User: How can a minibinder grip a site that combines oily side chains, which need covering, with a strand whose backbone needs hydrogen-bond partners? The target is general secretion pathway protein N.

Target sequence: MALEITHPWLQGPLRARVGWRGLSLPAQSLRVPASVLPALGAPWNTLAPEGMLESSWQALRLGGPLPTGPIADLRWRNAGTALTSVAPVGTYLLRVQGTGKPGAALALSTESGVLAVSGQGNVTARGVNFEGQATFAASATDAQRAALDGLMSTLGRRSNDTVLFGTGK

Starting binder: SSPAYIEKIIELVKARDNGDPEAAKEAYEEISKMKGPKRLNIKSDKYMPALIILFIKYIFNPDKRDEILDEILKILIKAQ

The two are predicted to dock like this:
């Protein structure tokens, strides 16, 4: 059974198919306000996220195994939060890759901004295991560093200009 | 036409919820015989944000993927 889903956030109509084994999605892209993230719960519901989420994904069958290799990109463009007056803080990219198992590998990187964020992890049946760090970019001014100080202290375990964050921190 | 089509999609979702692949296949085969694809125009309302959140949750929760897929299908029915 074919469905055609249209919405201003989709880059063109999404032609999905409903089958007895699941939902087939073609490769597609979307752009959505980051203000949808609080519905995921903590910590997103306390951050008041700002900016745009952009995502592109490979053809997928929900209800089947994830493909090996690249699955999706999740970009947080012009990211912001109520925890700082710095706007934007940066633009960040999460790459999601299939591992040939039910889980996925995660890689977080910075495309631009005054806060350099990176990390890696994996998704398993037991949950998400992720380790990352945040530090001031060389381009960050003293005023921006001061305005980001509170956010840095909230993100995780801080040592000077670097914060370590993640699951189990 | 529309009620019968939605009723078969509900049967598909129920068969998946019950872990009954043969009932799900049977419901799909009946849906496939019905005329015309359904067009879902999901505007800026609660349905599109909910679908996006469920898609994110689907990727990050391998142990709950069947449950989350069933929620996605239920919302697609509600968005008719």
């Amino acid at each position: 059974m074919a469905l055609e889903i249209t919405h201003p956030w989709l880059q063109g109509p999404l032609r999905a198919r409903v089958g007895w084994r699941g939902l087939s999605l073609p490769a597609q892209s979307l752009r959505v306000p980051a203000s949808v993230l609080p519905a995921l719960g903590a910590p997103w519901n306390t951050l008041a996220p700002e900016g745009m989420l952009e995502s592109s994904w490979q053809a997928l069958r929900l209800g089947g195994p994830l493909p090996t290799g690249p699955i999706a990109d999740l970009r947080w463009r012009n990211a912001g939060t109520a925890l700082t007056s710095v706007a934007p803080v940066g633009t960040y990219l999460l790459r999601v890759q299939g591992t040939g198992k039910p889980g996925a590998a995660l890689a977080l990187s910075t495309e631009s901004g005054v806060l350099a964020v990176s990390g890696q992890g994996n998704v398993t049946a037991r949950g998400v295991n992720f380790e990352g760090q945040a530090t001031f970019a060389a381009s960050a001014t003293d005023a921006q560093r001061a305005a980001l100080d509170g956010l840095m202290s909230t993100l995780g375990r801080r040592s000077n200009d670097t914060v370590l964050f993640g699951t189990g921190k | 036409s529309s009620p019968a089509y939605i009723e078969k999609i509900i049967e598909l979702v129920k068969a998946r919820d019950n872990g009954d692949p043969e009932a799900a296949k049977e419901a799909y085969e009946e849906i496939s015989k019905m005329k015309g694809p359904k067009r879902l125009n999901i505007k800026s309302d609660k349905y599109m944000p909910a679908l996006i959140i469920l898609f994110i949750k689907y990727i990050f929760n391998p142990d709950k993927r069947d449950e989350i897929l069933d929620e996605i299908l239920k919302i697609l029915i509600k968005a008719q």

Reply: The starting model pairs a binder strand with the target's first strand and lays helices over the hydrophobic surface. Every structure here, and every gain, loss or tie, is computed rather than measured. Each round mutates the best binder so far, called the reference.

User: The first round is Y28K+N41Q+L69Y. Y28 touches target V18, G19 and W20, N41 hydrogen-bonds to target T6, and L69 meets target L62. Does the grip weaken or strengthen?

Reply: Neither; the predicted grip is essentially unchanged, so the reference stays. Y69 adds packing and a hydrogen bond to target L23's backbone, perhaps offsetting K28's lost contacts and Q41's lost bond.

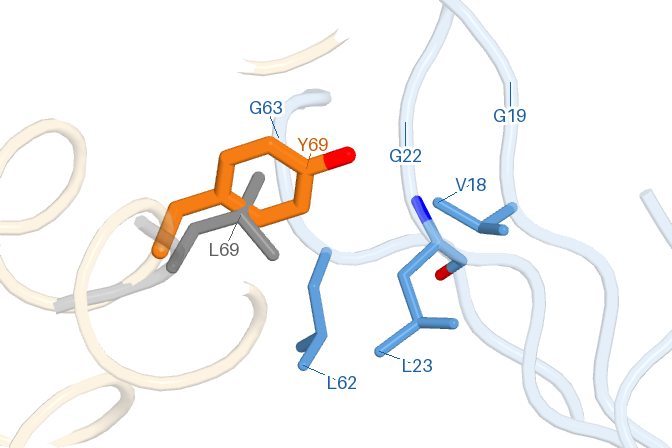
L69Y near target G22, L23, L62 and G63, with the old side chain gray, the new orange and target residues blue. The close-ups each come from a single predicted structure, whose polar contacts are dashed; the text goes by what most predictions agree on, which may be fewer bonds.

User: In R16L+K38H+M48F, R16 grazes target W20 to G22, K38 pairs with target A2's backbone, and M48 touches target H7, W9 and L10. Gain or loss?

Reply: A predicted gain, and the new reference. The pose shifts: L16 meets target R21 and G63, H38 pairs with target E4, and F48 keeps methionine's partners. Its ring may suit those aromatic neighbors, though no mutation is isolated.

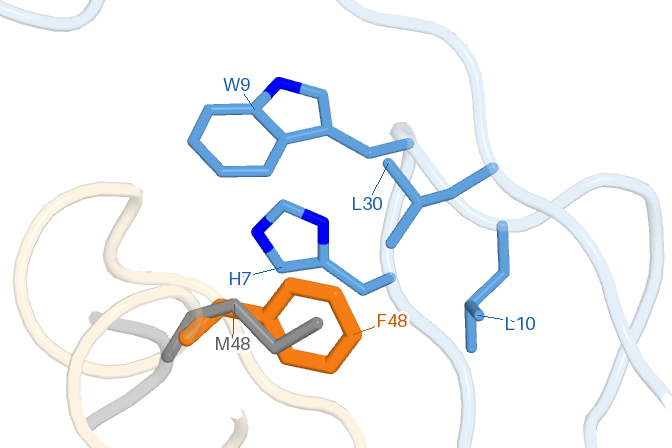
M48F by target H7, W9, L10 and L30, with the old binder overlaid on the new pose.

User: Does L12F+V13L+L40I undermine the reference? L12 grazes target V18 to W20, V13 touches target L62, and L40 lies along target E4 to T6.

Reply: No, it keeps pace in the prediction, but is not adopted. F12 packs against target V18, W20 and G22, L13 adds target L23, and I40 adds target L3. Contacts lost by L16 and Y58 may cancel this.

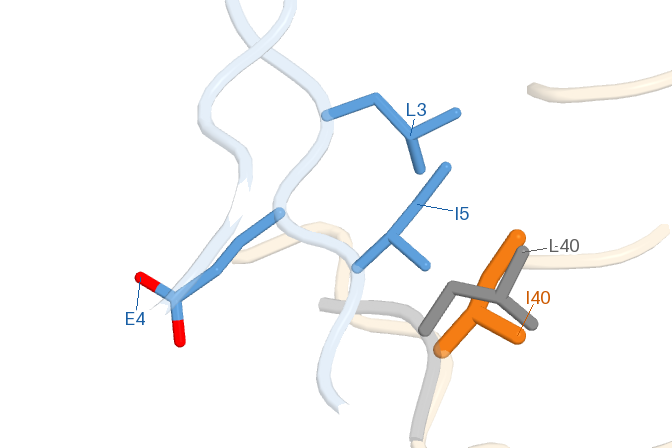
L40I beside target L3, E4 and I5.

User: Does Y5A+V13L+K57D loosen or tighten the grip? Y5 contacts target A2 and L3, V13 touches target L62, and K57 has no steady partner.

Reply: Neither, as modelled; the reference stands. A5 loses contact, L13 keeps target L62, and D57 stays unengaged. The tyrosine seems dispensable in this pose.

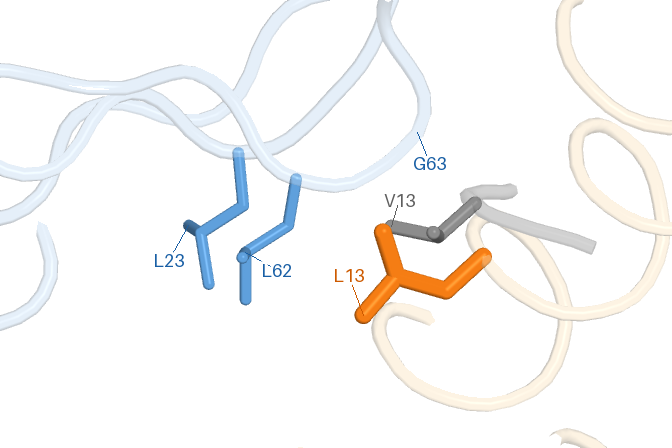
V13L near target L23, L62 and G63.

User: Is Y5L+N41T+I42M a gain or a loss? Y5 contacts target A2 and L3, N41 and I42 hydrogen-bond to target T6, and I42 rests against target I5 and H7.

Reply: A large predicted loss. The pose shifts, all three replacements merely brush the target, and both bonds to target T6 disappear, suggesting disrupted strand pairing.

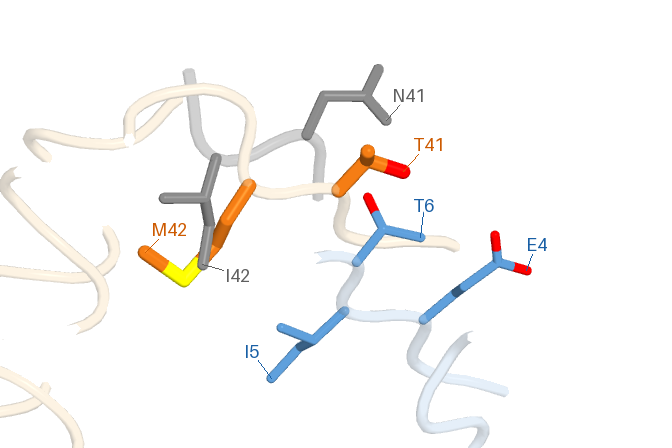
N41T+I42M by target E4, I5 and T6, with the old binder overlaid on the new pose.

User: Does L16M+R39K+L40I undercut the reference? L16 touches target R21 and G63, R39 grazes target E4, and L40 pairs with target E4 and T6.

Reply: No, predicted binding holds level, and the reference remains. M16 keeps the same partners, K39 leans on target E4, and I40 preserves the pairing, as might be expected of conservative swaps.

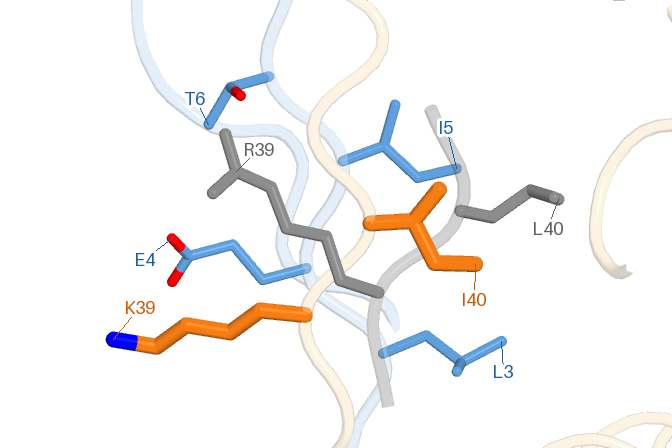
R39K+L40I along target L3 to T6.

User: In K35G+L40I+N61F, K35 has no steady partner, L40 pairs with the target strand, and N61 touches target A125. Weaker or stronger?

Reply: Stronger, by prediction, and all three carry forward. F61 covers target T124 and A125, I40 keeps the pairing, and G35 stays unengaged. The ring may bury more surface, while glycine may let P37 settle against target M1 and A2.

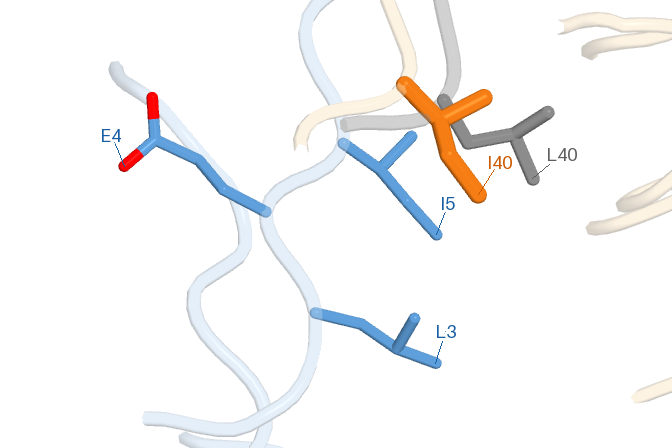
L40I beside target L3, E4 and I5.

User: In I31A+P37T+P49L, I31 touches target V18, P37 target M1 and A2, and P49 target W9. Does binding gain or lose?

Reply: A large computed gain, giving a new reference. In a shifted pose, A31 meets target M1, T37 hydrogen-bonds to target R15, and L49 reaches target V36. Removing prolines may also relax the strand and helix, but the credit cannot be divided.

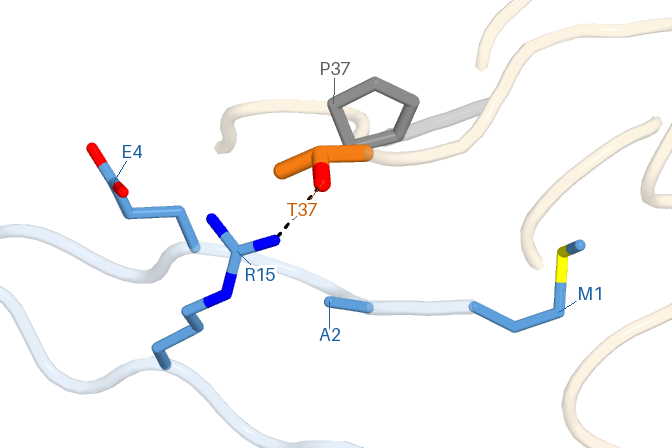
P37T among target M1, A2, E4 and R15.

User: Does I9M+I42T+I59V undermine that? I9 touches target M1, I42 target I5 to H7, and I59 target L62 and L66.

Reply: Yes, severely, in the prediction. M9 keeps its partner, but T42 loses its packing and backbone bond, and V59 releases target L66. Threonine may be too small and polar here.

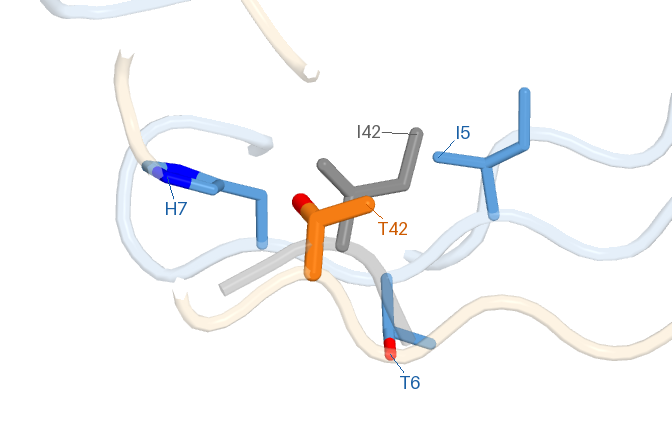
I42T beside target I5, T6 and H7.

User: Does Y28A+S44D+F55L weaken or strengthen the hold? Y28 touches target M1 and W20, S44 grazes target H7, and F55 meets target I5, L25 and L62.

Reply: Neither; the modelled hold is similar, and the reference stays. A28 retains target M1, while D44 and L55 only skim the surface. The contacts do not explain why losing two rings costs so little.

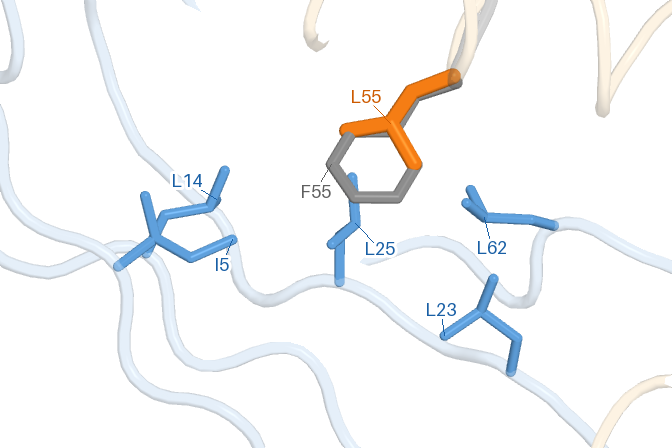
F55L among target I5, L14, L23, L25 and L62.

User: Is Y5F+D45N+F48R a gain or a loss? Y5 contacts target M1 to L3, D45 target H7 and W9, and F48 target H7, W9, L10 and L30.

Reply: A heavy predicted loss. F5 and N45 lose hydrogen bonds to target A2 and H7 respectively, and R48 abandons both target leucines. A charge probably suits that hydrophobic patch poorly.

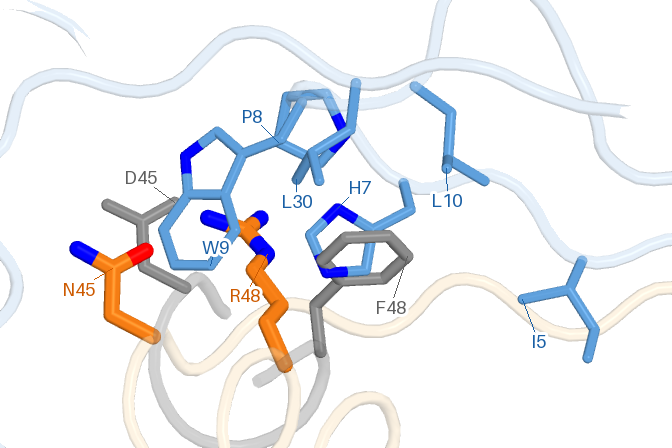
D45N+F48R near target H7, P8, W9, L10 and L30.

User: Does R39Y+L49K+L51I erode the reference's binding? R39 touches target E4, L49 target V36, and L51 target I5.

Reply: Yes, predicted binding falls sharply. Y39 keeps its partner, K49 lies against target W9 and V36, and I51 loses contact. Placing lysine's charge among oily groups may compound the lost packing.

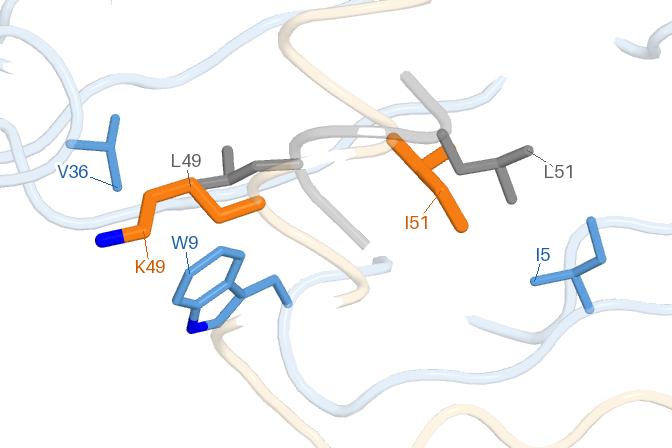
L49K+L51I near target I5, W9 and V36.

User: In I9L+I42K+R65S, I9 touches target M1, I42 target I5 to H7, and R65 hydrogen-bonds to target G63's backbone. Looser or tighter?

Reply: Far looser, as computed. The pose shifts, L9 only grazes target M1, K42 disengages, and S65 meets target R21 instead. Losing I42 again looks costly, though it never changes alone.

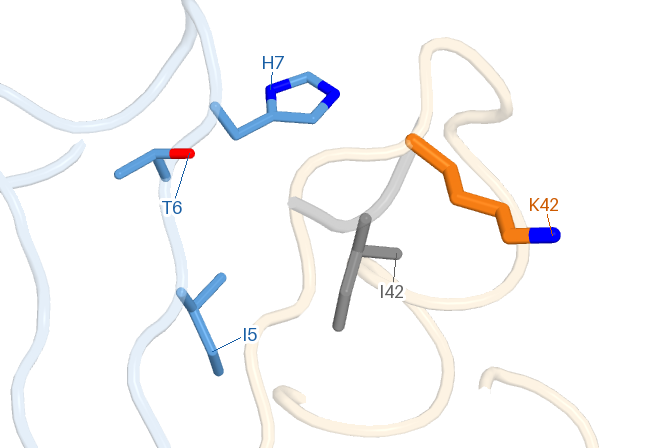
I42K by target I5, T6 and H7.

User: Is L51V+I59V+R65L a gain or a loss? L51 touches target I5, I59 target L62 and L66, and R65 target G63.

Reply: A large modelled loss. V59 keeps both partners, but V51 scarcely reaches target I5 and L65 loses contact. Shorter reach and the missing arginine hydrogen bond are plausible causes.

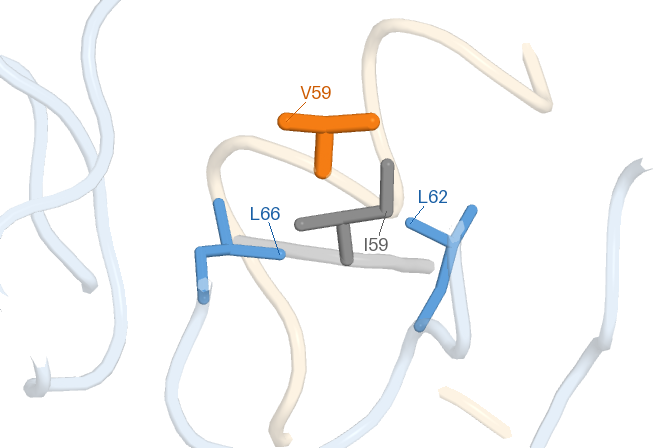
I59V against target L62 and L66.

User: Does A31N+D45G+R65N undermine the reference? A31 touches target M1, while D45 and R65 hydrogen-bond to target H7 and G63 respectively.

Reply: Yes, predicted binding drops. N31 bonds to the backbone of target M1 and V18, but G45 and N65 lose the old bonds, apparently a poor trade. Glycine may also loosen its helix.

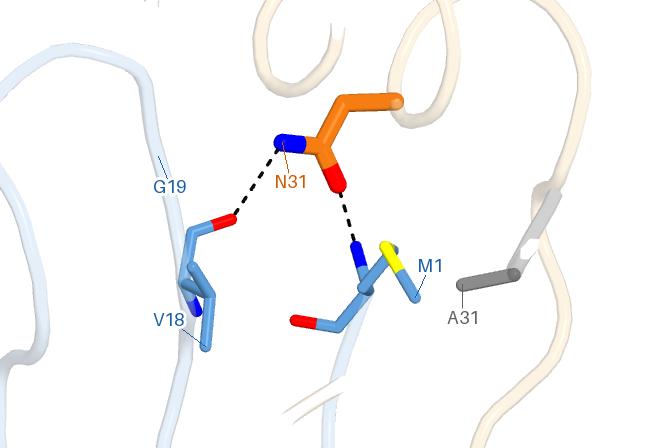
A31N by target M1, V18 and G19, with the old binder overlaid on the new pose.

User: Does I6K+V13I+A31K weaken or strengthen the grip? I6 grazes target L3, V13 touches target V18 and L23, and A31 meets target M1.

Reply: It greatly weakens the predicted grip. K6 brushes target W20, I13 switches to target M1, and K31 has no steady partner. The long, charged lysines may displace the helices.

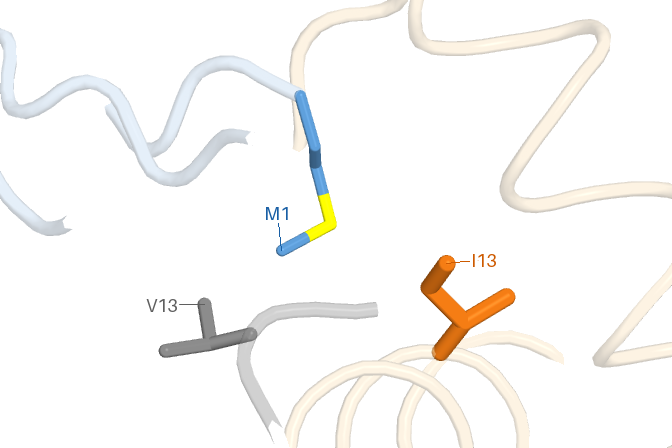
V13I by target M1, with the old binder overlaid on the new pose.

User: Which design is best overall?

Reply: The one carrying R16L+K38H+M48F, K35G+L40I+N61F and I31A+P37T+P49L. It is predicted to bind far better than the start, with a confidently modelled interface.

Final sequence: SSPAYIEKIIELVKALDNGDPEAAKEAYEEASKMGGTHRINIKSDKYFLALIILFIKYIFFPDKRDEILDEILKILIKAQ

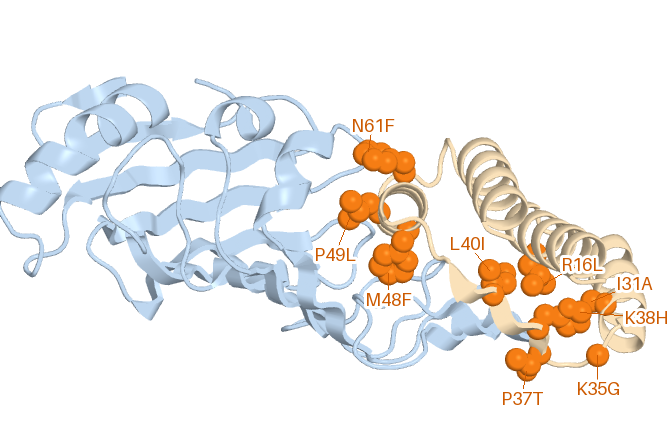
The final complex, with the target pale blue, the binder pale orange and changed side chains as orange spheres.

User: What does this target want from a binder?

Reply: The predictions favor backbone pairing from binder H38, I40 and I42 to target A2, E4 and T6, surrounded by hydrophobic packing: I42 and L51 on target I5, aromatic F48 by target W9, L49 on target V36, and F61 on target A125. They also favor small A31 and hydrogen bonds from T37, D45 and R65 to target R15, H7 and G63 respectively.

Because mutations come in groups, single-position lessons are inferences. Binder positions 28 and 55 seem to tolerate smaller side chains. The predictions argue against replacing I42 or R65, reshaping L51, or putting positive charge at binder positions 31, 48 or 49.